Interviewer: The target is a flavin-nucleotide-binding protein from Methanobacteriales, with this sequence: MLNEEMMEVIEKERAYLATATPDGVPNVVPIGFIKPLDNKKVIIADSYMVKSRANLEKNPKVSFVVQDAARYPYQFKGTVEIFKKGEHFDAVVEWVKDVNPLAPKPKAAVVITITEIYSVKVGDKGKKIA

The starting design is a 71-residue minibinder: SKEERERIVAALNAAILQLGEDLIEAEKQKVRNGELPGVTEDDVQEDFGAPVFDLQMEIANRLLAILNALQ

Predicted complex (target, then binder):
């Protein structure tokens, strides 16, 4: 589902994550700690989500783009699981510490299973590419 | 020394965390005092928390670069 370019871009760039209430009220937040777990899943270290997390508890569907979408023309969609303890939570705590031991400890791990990928490249007309 | 570096890192990590908590709490107090009409404490936590986190990371990155240059 994710190719090597997509995985590199997700790991290197800031993402902008969209969530919504069940009745469609959107929320969009910047995400600084996002990386692929494999070719199907990404993981987010959540430090300050409140409204986004409330949405996710009632509606697990998300979309995100990465910074400079004109250069990296992908739109990702998926579903979320949230972990406040256990293997994924421990992994994001260690990941953030490994990146910078001065960084604030995350409060949760947010795992996104990618379900759809669209191209927003000029000429592709927003076609689904995975 | 390695032990002195680890002690400095722990102290700086704690200070950066505390700074962010203090900034967010001060902004939440404005909500409680009626100084930010239409804003909730949850709005402050997420919406102000995001730029506070960016500030924490900017500080953390600059201090880490200094610590590494002193090795």
């Amino acid at each position: 589902m994710l190719n090597e370019e997509m995985m590199e871009v997700i790991e290197k760039e800031r993402a902008y994550l969209a969530t919504a209430t069940p009745d469609g009220v959107p929320n969009v937040v910047p995400i600084g700690f996002i990386k692929p777990l494999d070719n199907k899943k990404v993981i987010i270290a959540d430090s300050y989500m409140v409204k986004s997390r409330a949405n996710l508890e009632k509606n697990p569907k998300v979309s995100f783009v990465v910074q400079d979408a004109a250069r990296y023309p992908y739109q990702f969609k998926g579903t979320v699981e949230i972990f406040k303890k256990g293997e994924h939570f421990d992994a994001v705590v260690e990941w953030v510490k490994d990146v910078n031991p001065l960084a604030p400890k995350p409060k949760a791990a947010v795992v996104i299973t990618i379900t759809e990928i669209y191209s927003v490249k000029v000429g592709d007309k927003g076609k689904k590419i995975a | 020394s390695k032990e002195e570096r680890e002690r400095i890192v722990a102290a700086l990590n704690a200070a950066i965390l505390q700074l962010g908590e203090d900034l967010i709490e001060a902004e939440k107090q404005k909500v409680r005092n009626g100084e930010l009409p239409g804003v909730t404490e949850d709005d402050v936590q997420e919406d102000f928390g995001a730029p506070v986190f960016d500030l924490q990371m900017e500080i953390a990155n600059r201090l880490l670069a200094i610590l590494n240059a002193l090795q």

Designer: All structures and binding effects here are computed predictions, not measurements.

Interviewer: The first round is N13Y, in the binder's first helix. Asn13 rests against target Leu102 and hydrogen bonds to the backbone of Pro101, Leu102 and Ala103. What does tyrosine do?

Designer: The predicted effect is strongly negative, so the starting design remains the running best. The variant has no reliable placement on the target, which leaves its contacts unknown. Asparagine's small amide can both donate and accept backbone hydrogen bonds, and tyrosine is probably too large to take its place against this target loop.

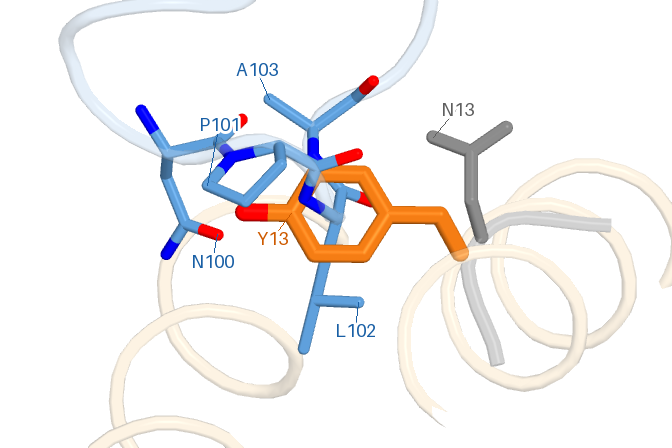
N13Y is laid onto the earlier design's pose, with the old side chain gray, the new one orange and target Asn100, Pro101, Leu102 and Ala103 blue. These views use one predicted model apiece and draw its polar contacts as dashes; some don't hold up in repeat predictions, and the text doesn't count them.

Interviewer: One helical turn away, binder Val9 sits against target Pro101 and Leu102. How does V9A fare?

Designer: It ranks lower, and valine stays. Again the prediction cannot place the binder with confidence. Alanine lacks valine's branching methyl groups, so it likely covers less of the loop's hydrophobic surface.

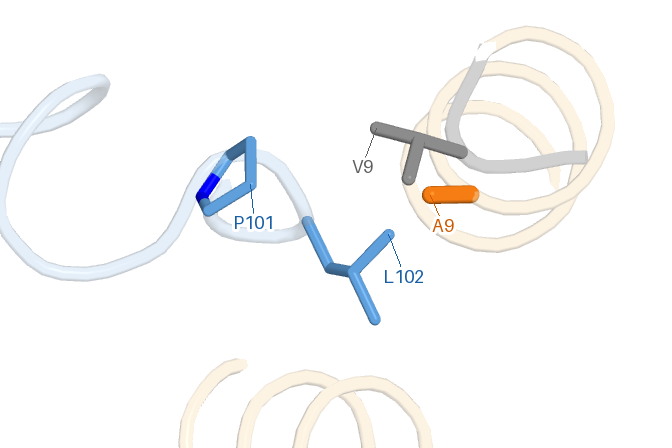
V9A is laid onto the earlier design's pose beside target Pro101 and Leu102.

Interviewer: In the binder's second helix, Ala50 only grazes target Pro30. What happens with A50F?

Designer: Predicted affinity is much higher, making this the running best. The new ring lies against target Arg14, Pro30 and Tyr48, while binder Glu46 loses its packing against target Val50. Phenylalanine probably fills space that alanine left empty, and a flat aromatic ring is a good partner for proline, tyrosine and arginine side chains.

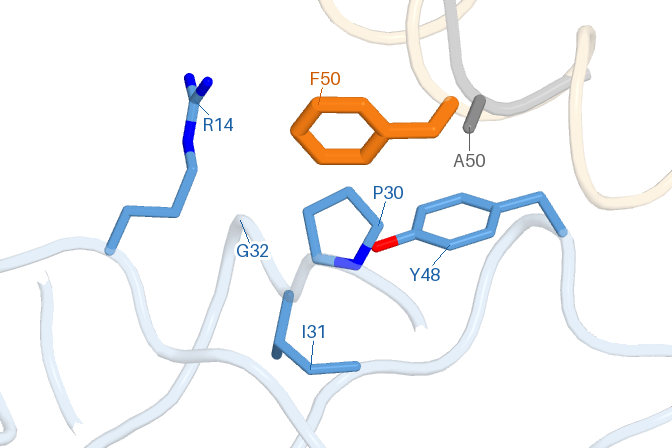
A50F is shown with target Arg14, Pro30, Ile31, Gly32 and Tyr48.

Interviewer: With Phe50 carried forward, the next round pairs S1G with L17E. Binder Ser1, in a loop, has no lasting target contact, and Leu17, in the first helix, just brushes target Pro104. What is the result?

Designer: The pair ranks higher, and both substitutions enter the running best. Glu17 leans on target Pro104 and hydrogen bonds to the backbone of Lys105. Target Tyr48 picks up a hydrogen bond from binder Gln56 but loses contact with binder Phe50. Glutamate can accept a hydrogen bond where leucine's side chain cannot, which may help, but neither substitution appears alone, so neither can take the credit.

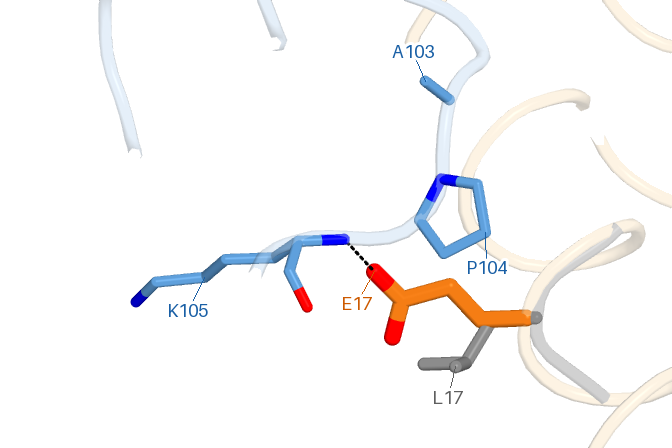
L17E is shown beside target Ala103, Pro104 and Lys105.

Interviewer: Farther along the first helix, binder Ile24 touches target Tyr48. How does I24F compare?

Designer: Its predicted effect is negative, so it is dropped. Phe24 still meets target Tyr48, and binder Glu46 regains packing with target Val50, but the salt bridge from binder Asp43 to target Lys51 disappears. The larger side chain may nudge the binder into a less favorable position.

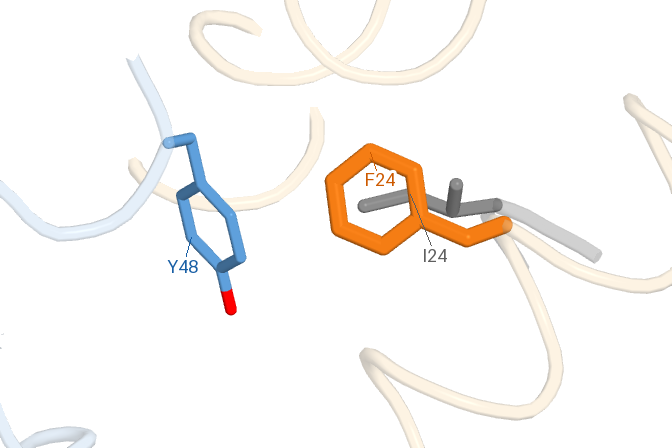
I24F is shown next to target Tyr48.

Interviewer: In the running best, binder Asn13 contacts target Leu102 and hydrogen bonds to the backbone of Leu102 and Ala103. What about N13H?

Designer: It ranks about the same, and Asn13 is retained. Histidine keeps the packing against target Leu102 and the bond to Ala103, though not the bond to Leu102. Its compact polar ring seems able to do much of asparagine's job, unlike the bigger tyrosine.

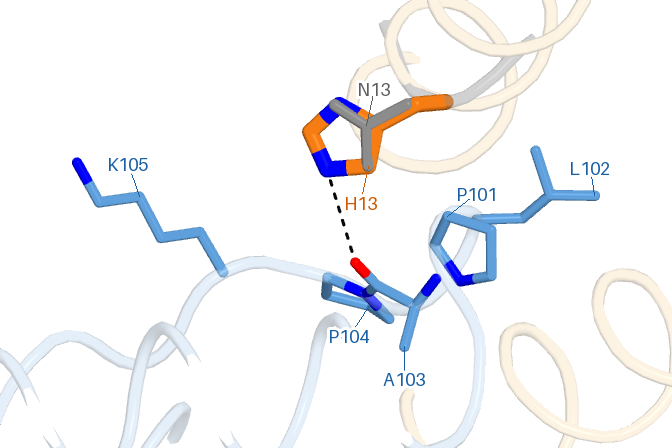
N13H is shown along the target stretch from Pro101 to Lys105.

Interviewer: Binder Glu21, in the first helix, makes no consistent contact with the target. What does E21D do?

Designer: The predicted effect is neutral, leaving the running best unchanged. Asp21 has no regular partner either. The charge is conserved, and side-chain length probably matters little here.

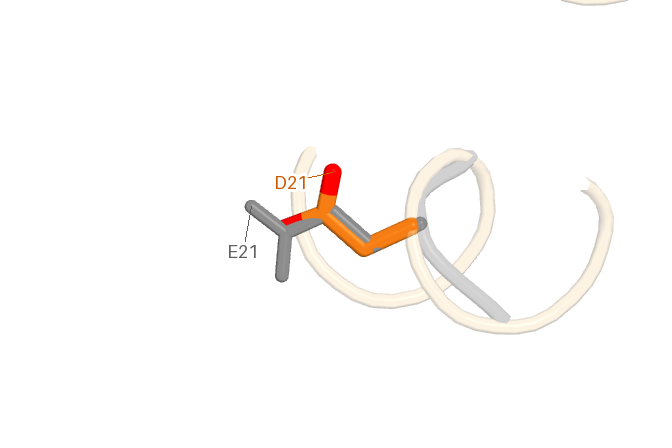
E21D is shown with no target residue near enough to draw.

Interviewer: Next is I24V, at the binder isoleucine that rests on target Tyr48. Where does it rank?

Designer: Higher, so Val24 joins the running best. It hardly reaches target Tyr48, and the contacts alone don't explain the gain. With valine above isoleucine and phenylalanine below, one inference is that less bulk here lets the rest of the binder settle more comfortably.

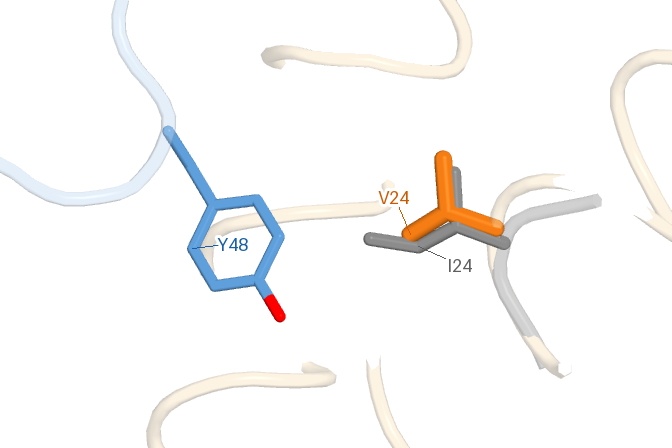
I24V is shown next to target Tyr48.

Interviewer: Binder Asn61, in the second helix, hydrogen bonds to target Asn100. What follows from N61D?

Designer: Predicted affinity is essentially unchanged, and Asn61 stays. Aspartate also bonds to target Asn100, presumably because it has a similar shape and can still accept a hydrogen bond. Binder Glu17's contacts with target Pro104 and the Lys105 backbone, which have faded in the running best, reappear without an evident benefit.

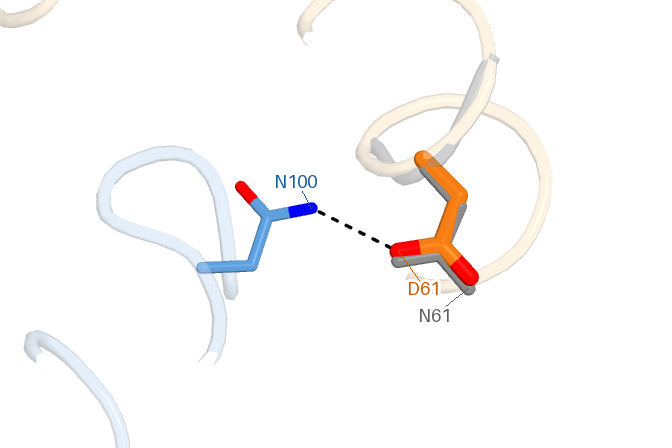
N61D is shown with target Asn100.

Interviewer: N13M and E17D come together. Binder Asn13 has its packing and backbone bonds at target Leu102 and its backbone bond at Ala103, while binder Glu17 only skims target Lys105. How does the pair do?

Designer: It ranks lower, and neither is kept. Met13 touches target Leu102 but makes no backbone hydrogen bonds, and Asp17 scarcely meets target Pro104. Losing those bonds is a plausible cause, since the tolerated histidine keeps the link to Ala103, but the shorter side chain at binder position 17 could also contribute.

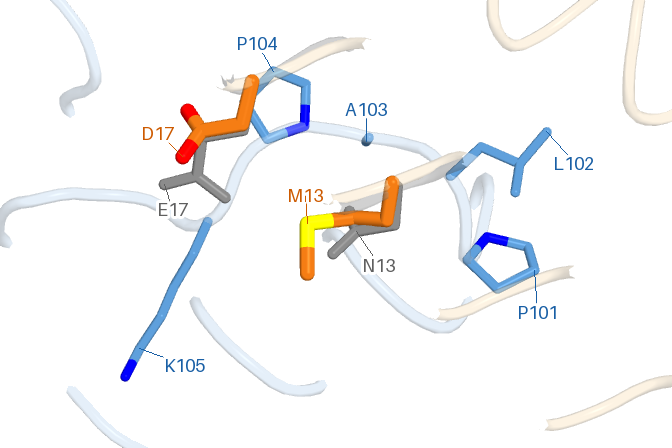
N13M and E17D are shown along target Pro101 to Lys105.

Interviewer: And D22E? Binder Asp22 is in the first helix, without a stable target contact.

Designer: That ranks about level with the running best and is not carried forward. Glu22 doesn't engage the target either, so a longer side chain with the same charge likely changes little. Binder Glu17 again picks up target Pro104 and Lys105, suggesting that those contacts come and go easily.

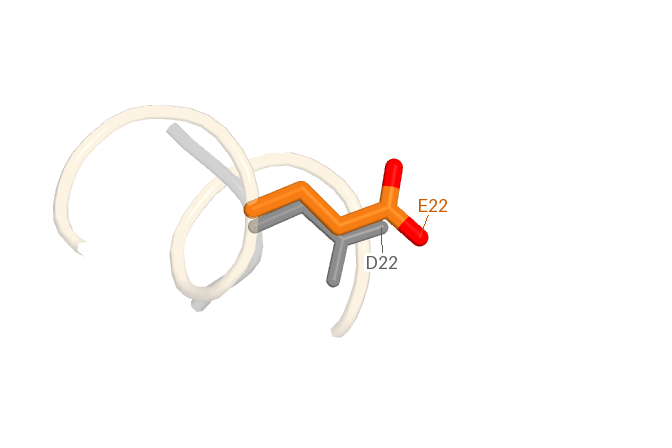
D22E is shown with no target residue close enough to include.

Interviewer: Binder Glu46, in the second helix, hydrogen bonds to target Asn27 and Ser52 and to the backbone of Val50, Lys51 and Ser52. It also lies against target Val29, Lys51 and Ser52. What is the effect of E46Q?

Designer: Predicted affinity is far lower, so glutamate stays. Gln46 only touches target Lys51, with all those hydrogen bonds gone. Binder Asn13 stops packing against target Leu102, and binder Asp42 and Asp43 lose target Val50 and Lys51, respectively. Contacts gained by binder Glu17 and Phe50 don't compensate. A carboxylate is well suited to backbone NH groups at the start of a helix, and the neutral amide, which swaps an acceptor for a donor, probably fits that arrangement poorly.

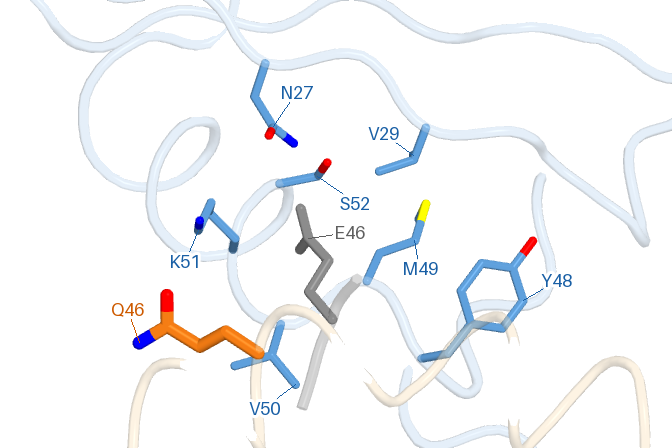
E46Q is shown with target Asn27, Val29 and Tyr48 through Ser52.

Interviewer: E46A replaces the same glutamate, with its bonds to target Asn27 and the Val50 to Ser52 stretch. How does alanine fare?

Designer: It ranks far lower and is set aside. Ala46 contacts target Val50 and Lys51, but a methyl group cannot hydrogen bond. Binder Asp42 and Gln45 come away from target Val50, and binder Asp43 loses its salt bridge, although Glu17 and Phe50 gain contacts again. The glutamate may hold its neighbors in place as well.

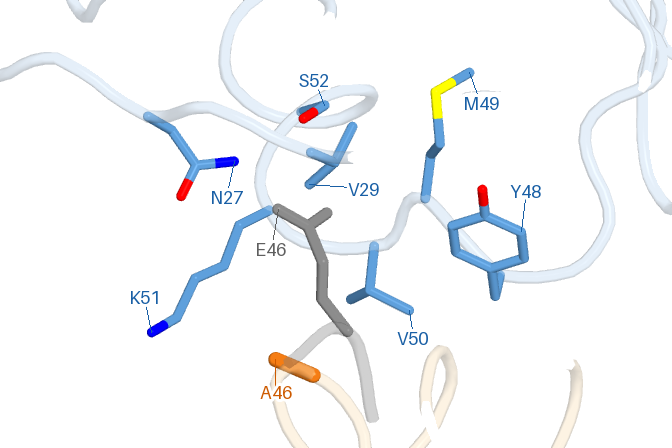
E46A is shown with target Asn27, Val29 and Tyr48 through Ser52.

Interviewer: Binder Gln56, also in the second helix, hydrogen bonds to target Tyr48 and rests on Pro104. What does Q56M bring?

Designer: A negative predicted effect, so Gln56 remains. Methionine keeps the Pro104 contact but loses the bond to Tyr48, and binder Phe50 loses target Val29 and Ile31, which it touches in the running best. Binder Ile16 gains target Leu102 and Pro104, and binder Glu17 bonds to the target's Lys105 backbone. The glutamine's polar tip appears to be worth more than that extra contact.

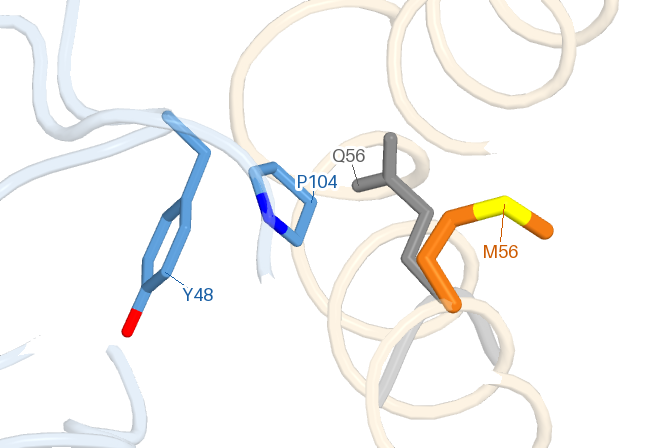
Q56M is shown with target Tyr48 and Pro104.

Interviewer: What about E46D, which shortens the binder side chain bonded to target Asn27, Ser52 and the nearby backbone?

Designer: The predicted effect is large and negative, and the running best stands. Asp46 retains only contact with target Lys51 and a bond to the Ser52 backbone. Binder Asp42 loses target Val50, binder Gln56 loses its bond to target Tyr48, and binder Phe50 trades target Val29 for Tyr48. Charge alone seems insufficient, as aspartate is a methylene shorter and probably cannot reach the whole site.

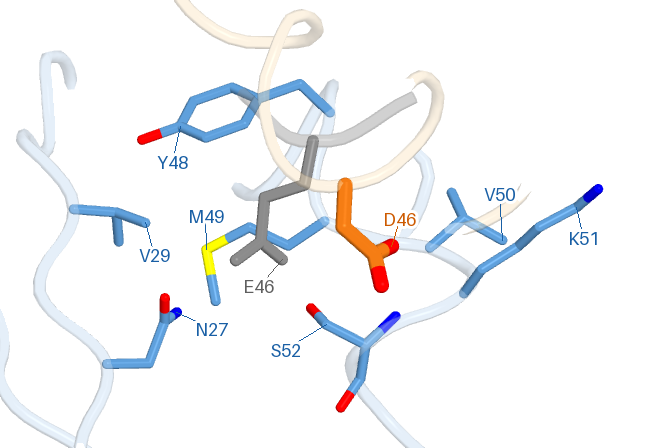
E46D is shown with target Asn27, Val29 and Tyr48 through Ser52.

Interviewer: Besides hydrogen bonding, binder Glu46 presses against target Val29, Lys51 and Ser52. How does E46I compare?

Designer: Predicted affinity is much lower, and Glu46 is kept. Isoleucine meets target Val50 and Lys51 without hydrogen bonding. As with glutamine, binder Asn13, Asp42 and Asp43 lose contacts while Glu17 and Phe50 gain some. Hydrophobic bulk apparently cannot replace the polar network, and the variants together suggest a need for both glutamate's charge and its reach.

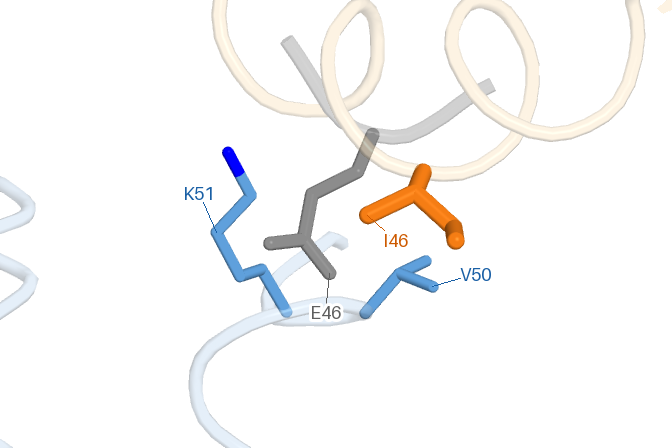
E46I is shown near target Val50 and Lys51, with the old binder laid onto the new pose.

Interviewer: Which design is best overall?

Designer: The one carrying S1G, L17E, I24V and A50F, which ranks far higher than the start: GKEERERIVAALNAAIEQLGEDLVEAEKQKVRNGELPGVTEDDVQEDFGFPVFDLQMEIANRLLAILNALQ

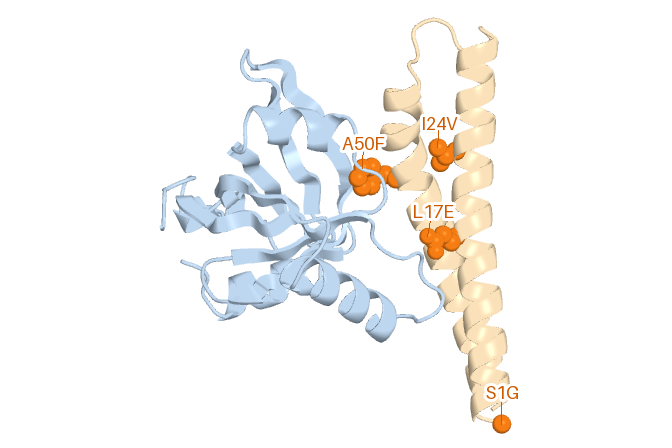
The whole final complex is shown with the target pale blue, the binder pale orange and the side chains that differ from the start as orange spheres.

Interviewer: What does this target want from a binder?

Designer: The predictions favor glutamate at binder position 46, bonded to target Asn27, Ser52 and the backbone from Val50 to Ser52. They also favor phenylalanine at binder position 50, covering target Val29, Pro30 and Ile31. Along the target loop from Pro101 to Pro104, they prefer binder Val9 for hydrophobic contact, a compact hydrogen-bonding residue such as asparagine or histidine at 13, and Gln56, which also bonds to target Tyr48. Beside that tyrosine, valine is the preferred side chain at binder position 24.

Other modelled contacts are untested by substitution. Binder Phe53 and Met57 cover target Phe33, binder Leu12 and Leu64 line target Asn100 to Leu102, and binder Asp43, Asp47 and Asp54 form salt bridges with target Lys51 or Arg14.

Conservative substitutions at binder positions 21, 22 and 61 make little predicted difference. The predictions argue against shortening or neutralizing Glu46, putting tyrosine at 13, adding bulk at 24, trimming Val9, or trading Gln56's hydrogen bond for hydrophobic contact alone.